The nanobody covers a largely hydrophobic stretch of β-strand and the nearby C-terminus of its target, the bacterial UPF0235 protein COW52_07215. The structures and binding effects described here come from modeling and have not been tested by experiment.

Target sequence: MFEFISKEDERGVTLKVRVQPGASRDEIIGVVEGALRIRLTSPPVEGAANKRCIRFLSKKLRIAQSRISILRGERSREKILRVQGLTSGEVRDRLSI

Starting nanobody sequence: DVQLVESGGGSVQAGGSLRLSCAASGRISSLGAMAWFRQAPGKEREFVVAIILRFGFPSYADSVKGRFTISVDNAKDTVYLQMNSLKPEDTAVYYCAASRLYNLSEGAFKYWGLGTQVTVSS

Predicted complex (target, then binder):
């Protein structure tokens, strides 16, 4: 599977995300190896990256943080996220991917 | 519209090296990604390597890791593929491709060169 969106239905999309904590800036790197790769300024400490990830994507996607949840990988840099209320096209457009 | 021109192909014996070049007609700083694909006779086109240009972030196919290196010269709007330790199975037409998106999936690449032949003899 070469696509970072693993599921889409009428309520939203499920994303594969790979997080790099400890960066100098929050950044969308791009779609790499089937995952949305992002860099975050959070320390490389469990939990901190999760909060930063949700906040950053909320800002980039222009949706409330409550519409973004982690389905899998809370303790991993490779995460499966659920984004409610957007289509796959809207996600790609807002992230330029 | 982006035009891509490959060069540097040729014939070499197994174990040898070649360096491919891909010159873009515009500023590569306006592109999101560039890639090399290859196609051997009778086979489907396959991914070799791609790079997110802004960050210099590459992704290599397993079959070429450690032997091939992609590099970027922004001043010359050119991407290179250094191919070392070449094997007969590397024989193919090599294509340069580009995308305006930060996406290394094959479907994201909309601009393609005409290709350059690489032949590796045993």
């Amino acid at each position: 599977m070469f696509e970072f969106i693993s599921k889409e239905d009428e309520r939203g999309v499920t994303l594969k995300v790979r997080v790099q904590p400890g960066a100098s800036r929050d950044e969308i790197i791009g779609v790499v190896e089937g995952a949305l790769r992002i860099r975050l300024t959070s320390p490389p400490v469990e939990g901190a990256a999760n909060k930063r990830c949700i906040r950053f994507l909320s800002k980039k996607l222009r949706i409330a943080q409550s519409r973004i949840s982690i389905l899998r990988g809370e303790r991993s840099r490779e995460k499966i996220l659920r984004v409610q209320g957007l289509t796959s096209g809207e996600v790609r457009d807002r992230l330029s991917i | 519209d982006v035009q891509l021109v490959e060069s540097g192909g040729g014939s070499v014996q197994a174990g040898g090296s070649l360096r491919l070049s891909c010159a873009a007609s515009g500023r590569i700083s306006s592109l999101g990604a560039m890639a090399w694909f290859r196609q051997a006779p009778g086979k489907e086109r396959e991914f070799v390597v791609a790079i997110i240009l802004r960050f210099g972030f590459p992704s290599y196919a397993d079959s070429v890791k450690g032997r091939f290196t992609i590099s970027v010269d922004n001043a010359k709007d050119t991407v290179y593929l250094q191919m070392n330790s070449l094997k007969p199975e590397d024989t193919a037409v090599y294509y340069c491709a580009a995308s305006r998106l930060y996406n290394l999936s094959e479907g994201a690449f909309k601009y393609w060169g005409l290709g350059t032949q690489v032949t590796v003899s045993s």

Numbering is sequential along each chain and follows no antibody scheme. In the binder's CDR2, F55 rests against target E27 and I29, F57 contacts target I29, V32 and R37, and S59 hydrogen bonds to target E33. In CDR3, Y102 and L104 form backbone hydrogen bonds with target V31, while L101 and N103 reach the target's last residue, I97. Each design is compared with the parent sequence, meaning the best one so far.

## Design 1: positions 59 and 105

Mutating S to D at position 59 and S to Y at position 105 is predicted to destabilize the complex greatly. In the parent, S59 hydrogen bonds to target E33, and S105 only grazes target E3 and V31. The mutant cannot be placed reliably on the target. Aspartate may repel E33 and tyrosine may be too bulky, but the two effects cannot be separated.

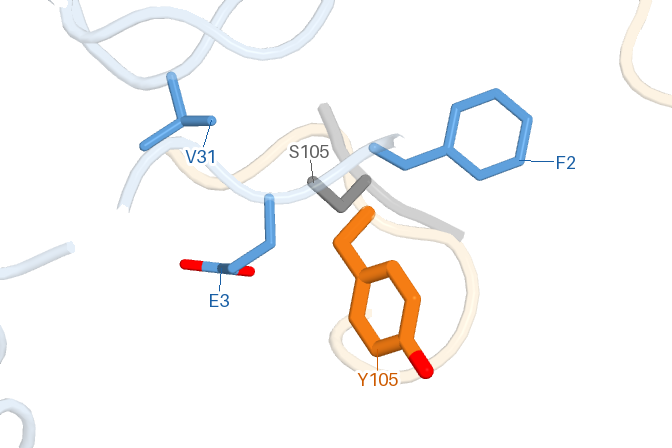
S to Y at position 105, overlaid on the parent's pose near target F2, E3 and V31, with the old side chain gray, the new one orange and target residues blue. Dashes in these pictures mark polar contacts in a single prediction; a bond that most other predictions lack is treated as absent in the text.

## Design 2: positions 52 and 59

With I to G at position 52 and S to K at position 59, the nanobody is expected to be a much weaker binder. Again no dependable binding mode emerges. Lysine complements target E33 in charge but is far longer than serine, while glycine removes a side chain that lightly brushes target I29, G30 and V32. Either mutation could be responsible.

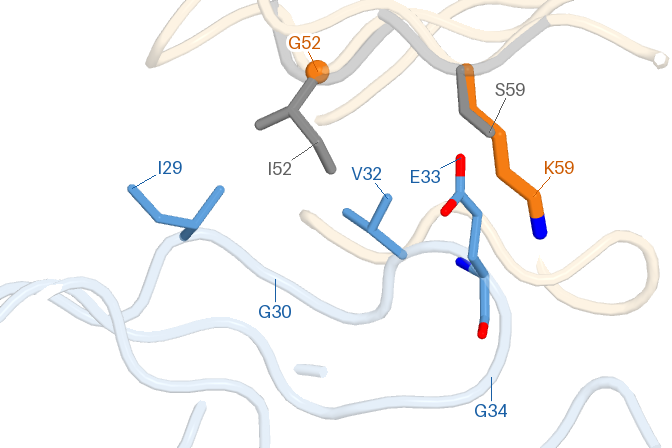
I to G at position 52 and S to K at position 59, overlaid on the parent's pose near target I29, G30, V32 and E33.

## Design 3: positions 55 and 102

The combination of F to L at position 55 and Y to H at position 102 is strongly disfavored by the calculation. L55 keeps the contact with target I29 but loses E27, and H102 retains the backbone hydrogen bond to target V31. Both side chains shrink, so reduced surface coverage is a possible cause.

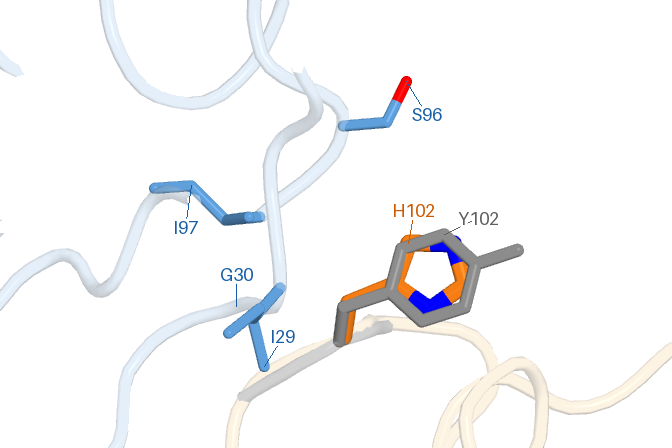
Y to H at position 102, with target I29, G30, S96 and I97.

## Design 4: position 52

Changing I to F at position 52 gives a nanobody predicted to bind more weakly. Isoleucine only skims target I29, G30 and V32, whereas phenylalanine presses against them. The added contact brings no benefit, perhaps because the ring crowds the space between CDR2 and the target strand.

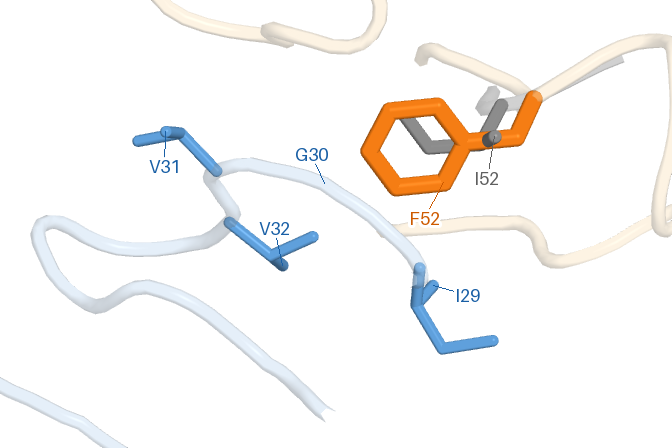
I to F at position 52, with target I29, G30, V31 and V32.

## Design 5: position 108

A to R at position 108 is predicted to be neutral, and the parent is retained. Alanine has no consistent target contact, while arginine lies against target R92. Any gain from that contact may be offset by bringing positive charges together.

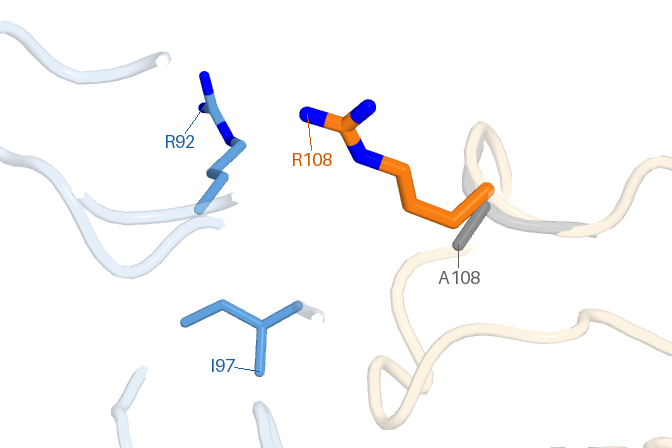
A to R at position 108, with target R92 and I97.

## Design 6: position 106

The mutation E to P at position 106 is predicted to stabilize the complex, and this design becomes the parent sequence. Glutamate makes no lasting contact, but proline sits against target F2. Its ring suits an aromatic neighbor and also restricts the backbone, which may hold CDR3 in a useful shape.

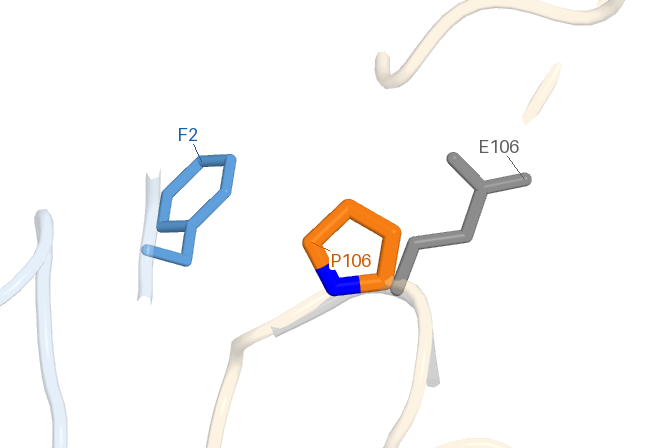
E to P at position 106, with target F2.

## Design 7: position 106

Going from P to I at position 106 is predicted to be highly deleterious. The contact with target F2 disappears, and binder L101 and Y102 lose their contact with target S96, although binder I52 now meets target V32. Since isoleucine is also nonpolar, proline's advantage probably comes from its shape or backbone constraint.

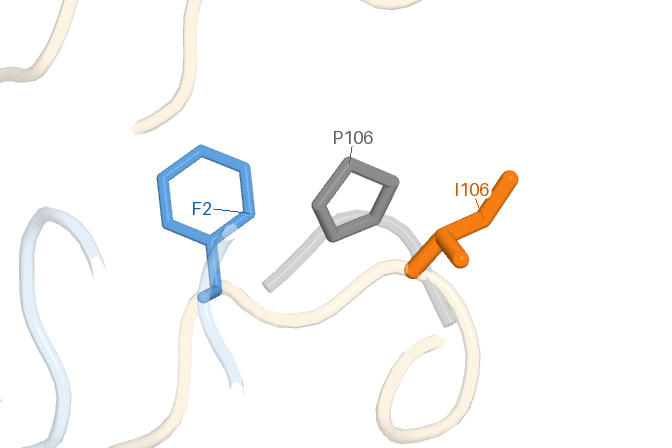
P to I at position 106, with target F2.

## Design 8: position 103

N to M at position 103 leaves predicted binding about the same and is not carried forward. Asparagine touches target V31 and hydrogen bonds to the backbone of I97. Methionine gives up that bond but reaches across target F2, V31, R92 and I97. Meanwhile, binder Y102 shifts its backbone bond from target S96 to I97, and binder L101 loses S96. The gains and losses appear to balance.

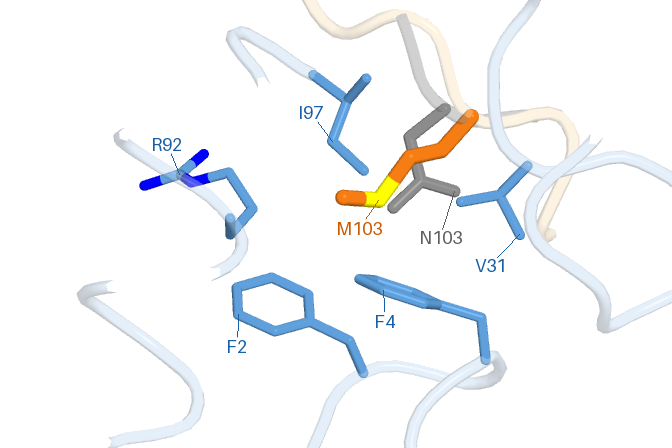
N to M at position 103, with target F2, F4, V31, R92 and I97.

## Design 9: position 101

With L to R at position 101, the nanobody is predicted to bind more tightly, making this the new parent sequence. Arginine keeps leucine's contacts with target S96 and I97, and adds a salt bridge to D93 and a hydrogen bond to the backbone of R92. Its long side chain seems to preserve the packing while delivering a positive charge to the acidic residue of the target's last helix.

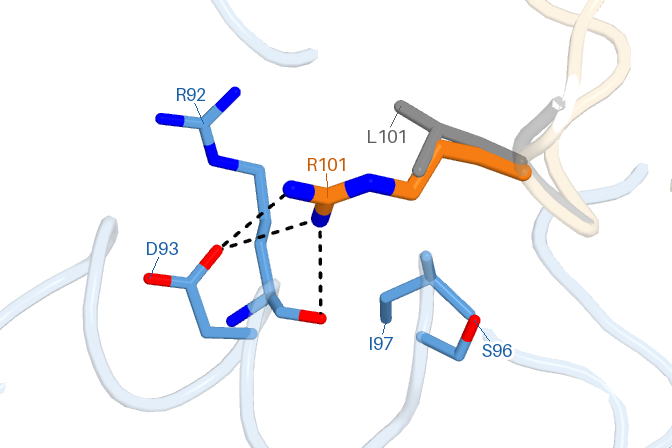
L to R at position 101, with target R92, D93, S96 and I97.

## Design 10: position 103

The calculation strongly disfavors N to L at position 103. Asparagine contacts target V31 and I97 and bonds to the I97 backbone, whereas the leucine design has no reliable pose. Losing the hydrogen bond is unlikely to be the whole reason, since methionine is tolerated in the earlier parent. Branched leucine may adapt less well to this site than flexible methionine.

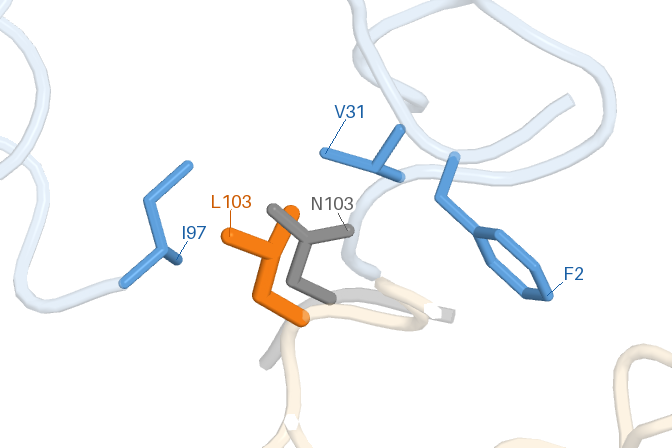
N to L at position 103, with target F2, V31 and I97.

## Design 11: positions 55 and 104

Pairing F to L at position 55 with L to A at position 104 is expected to give a weaker binder. Here L55 still reaches target E27 and I29. A104 keeps the backbone bond to target V31 but no longer covers V32, which binder I52 now touches. The lost leucine packing is a plausible cost, though position 55 may also contribute.

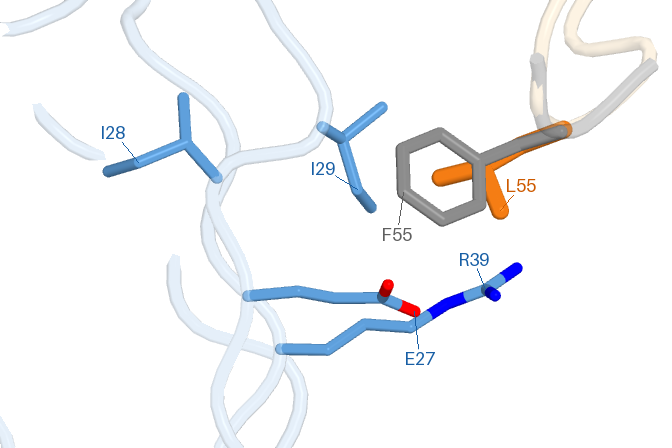
F to L at position 55, with target E27, I28, I29 and R39.

## Design 12: positions 101 and 103

Together, R to Y at position 101 and N to L at position 103 are predicted to destabilize the complex severely. The modeled binding mode is too uncertain to assign contacts. Tyrosine cannot reproduce arginine's salt bridge to target D93, but L103 alone has a similar predicted effect, so tyrosine's share is unknown.

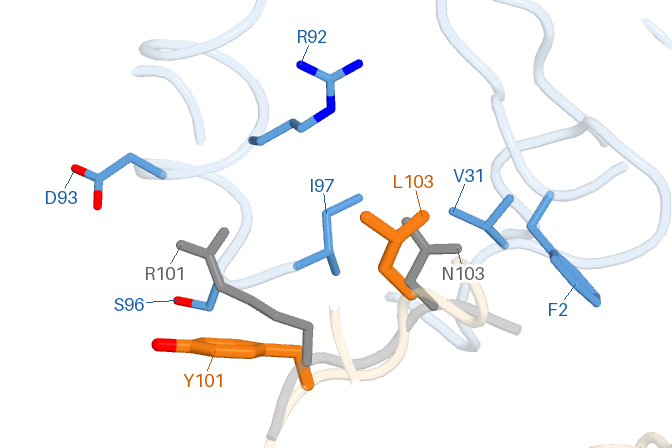
R to Y at position 101 and N to L at position 103, with target F2, V31, R92, D93, S96 and I97.

## Design 13: positions 54 and 108

R to K at position 54, combined with A to R at position 108, is predicted to be beneficial, and both mutations enter the parent sequence. R54 hydrogen bonds to the backbone of target I28, whereas K54 has no persistent target contact. R108 again sits near the like-charged target R92. These contacts do not explain the gain.

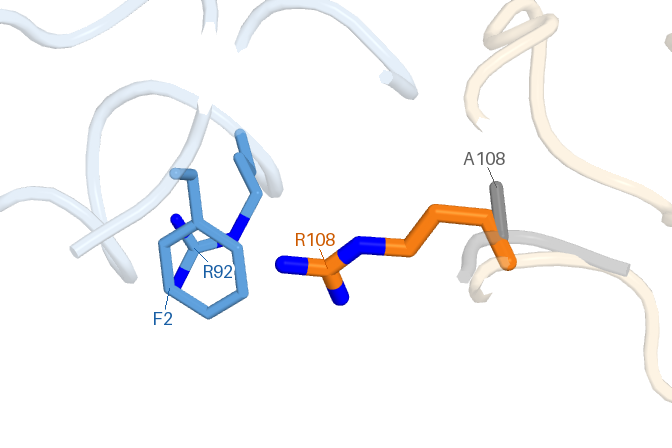
A to R at position 108, with target F2 and R92.

## Design 14: position 108

Changing R to S at position 108 is predicted to be neutral, so the parent keeps arginine. Serine removes the positive charge near target R92 and makes no regular contact of its own. Together with design 5, this suggests that position 108 matters little and that K54 supplies the gain in design 13.

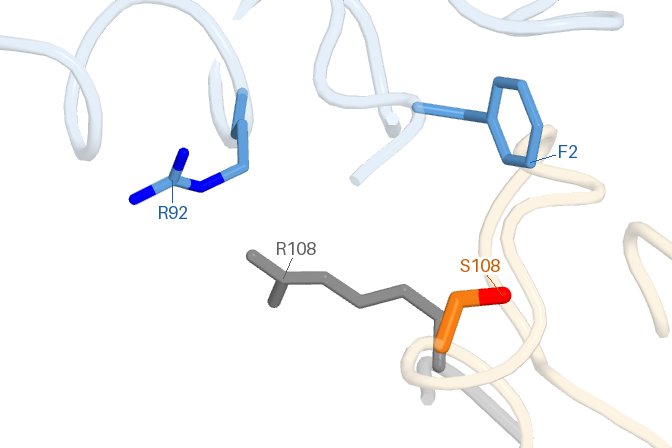
R to S at position 108, with target F2 and R92.

## Design 15: positions 55 and 102

A design carrying F to L at position 55 and Y to T at position 102 is predicted to bind much more weakly. L55 loses target E27. T102 keeps the backbone bond to target V31 but loses both the backbone bond and the packing with S96, and binder S105 gains a bond to the backbone of target F2. Designs 3 and 15 both fare far worse than their parents, while L55 with Y102 intact costs less in design 11. This hints that the tyrosine matters, although it is never changed alone.

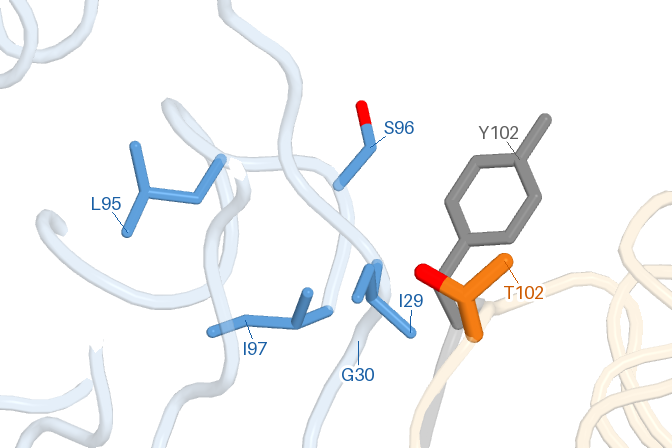
Y to T at position 102, with target I29, G30, L95, S96 and I97.

## Design 16: positions 52 and 59

I to L at position 52 with S to V at position 59 is disfavored by the calculation. L52 still contacts target I29, and V59 touches target E33 but lacks the hydroxyl needed to hydrogen bond to it. Binder F57 also loses target I29, and binder L104 loses target V32. The missing bond and the looser packing could both contribute.

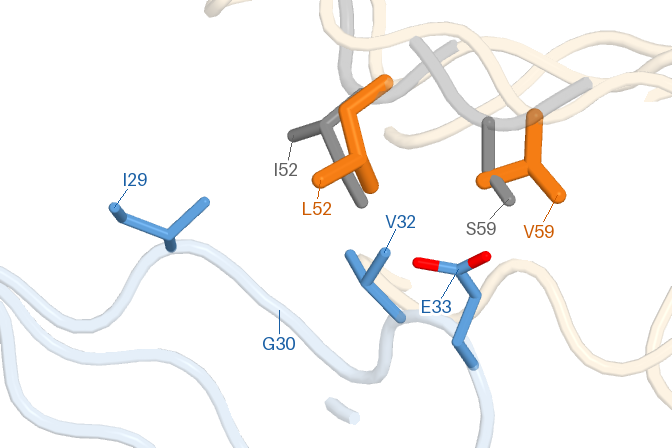
I to L at position 52 and S to V at position 59, with target I29, G30, V32 and E33.

## Design 17: position 104

Shortening L to V at position 104 is predicted to destabilize the complex. Valine retains the backbone bond to target V31 and the contact with V32, which binder I52 now also touches. No lost contact accounts for the result, but the shorter, β-branched side chain may fit less snugly against V32.

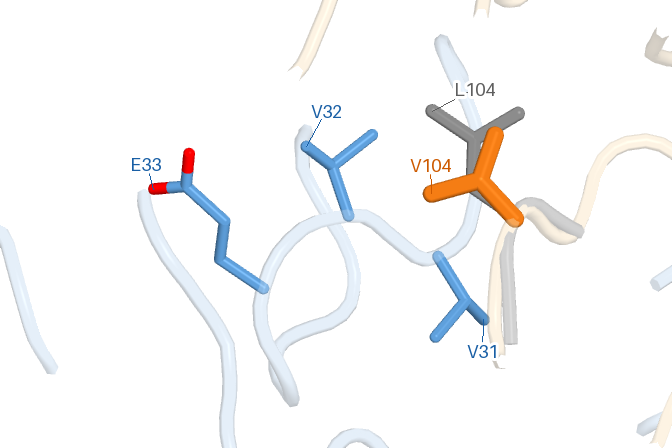
L to V at position 104, with target V31, V32 and E33.

## Design 18: positions 55 and 104

Mutating F to K at position 55 and L to F at position 104 is expected to produce a far weaker binder. K55 only skims target E27, I28 and I29, forming no salt bridge to replace the aromatic packing. F104 keeps its interactions with target V31 and V32, but binder R101 loses its bond to the backbone of target R92. Poorer coverage of I29 and extra bulk at position 104 are both possible causes.

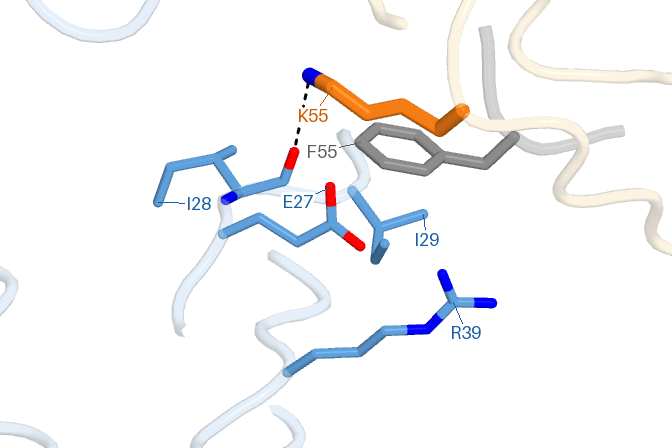
F to K at position 55, with target E27, I28, I29 and R39.

## What the predictions favor

Design 13 is the best overall, with a confidently modeled interface, and is predicted to bind much more tightly than the starting nanobody. It carries R to K at position 54, L to R at position 101, E to P at position 106 and A to R at position 108.

Final nanobody sequence: DVQLVESGGGSVQAGGSLRLSCAASGRISSLGAMAWFRQAPGKEREFVVAIILKFGFPSYADSVKGRFTISVDNAKDTVYLQMNSLKPEDTAVYYCAASRRYNLSPGRFKYWGLGTQVTVSS

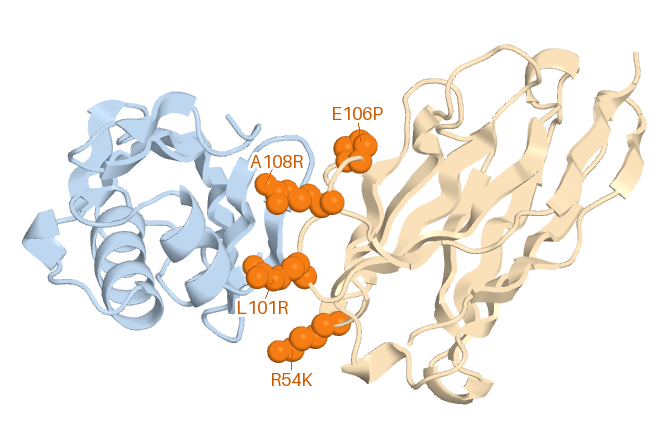
The final complex, with the target pale blue, the binder pale orange and the side chains that differ from the start shown as orange spheres.

Along the target strand, the predictions favor hydrophobic cover for I29 and V32 from binder I52, F55, F57 and L104, with backbone bonds from Y102 and L104 to target V31. A small hydroxyl side chain at binder position 59 suits target E33. Support for F55, S59 and Y102 comes from paired mutations, and F57 is never varied.

At the target's C-terminus, they favor arginine at binder position 101 to pair with D93, and asparagine at 103 to bond to I97, with methionine tolerated in an earlier parent. Proline is preferred at 106, possibly for loop shape, since its contact with target F2 is not evident in the final model. Lysine appears helpful at 54 for unclear reasons, and position 108 is permissive.

The clearest things to avoid, each disfavored as a single mutation, are phenylalanine at binder position 52, leucine at 103, valine at 104 and isoleucine at 106. On this surface, the predictions favor side chains of matching shape over simply adding hydrophobic bulk.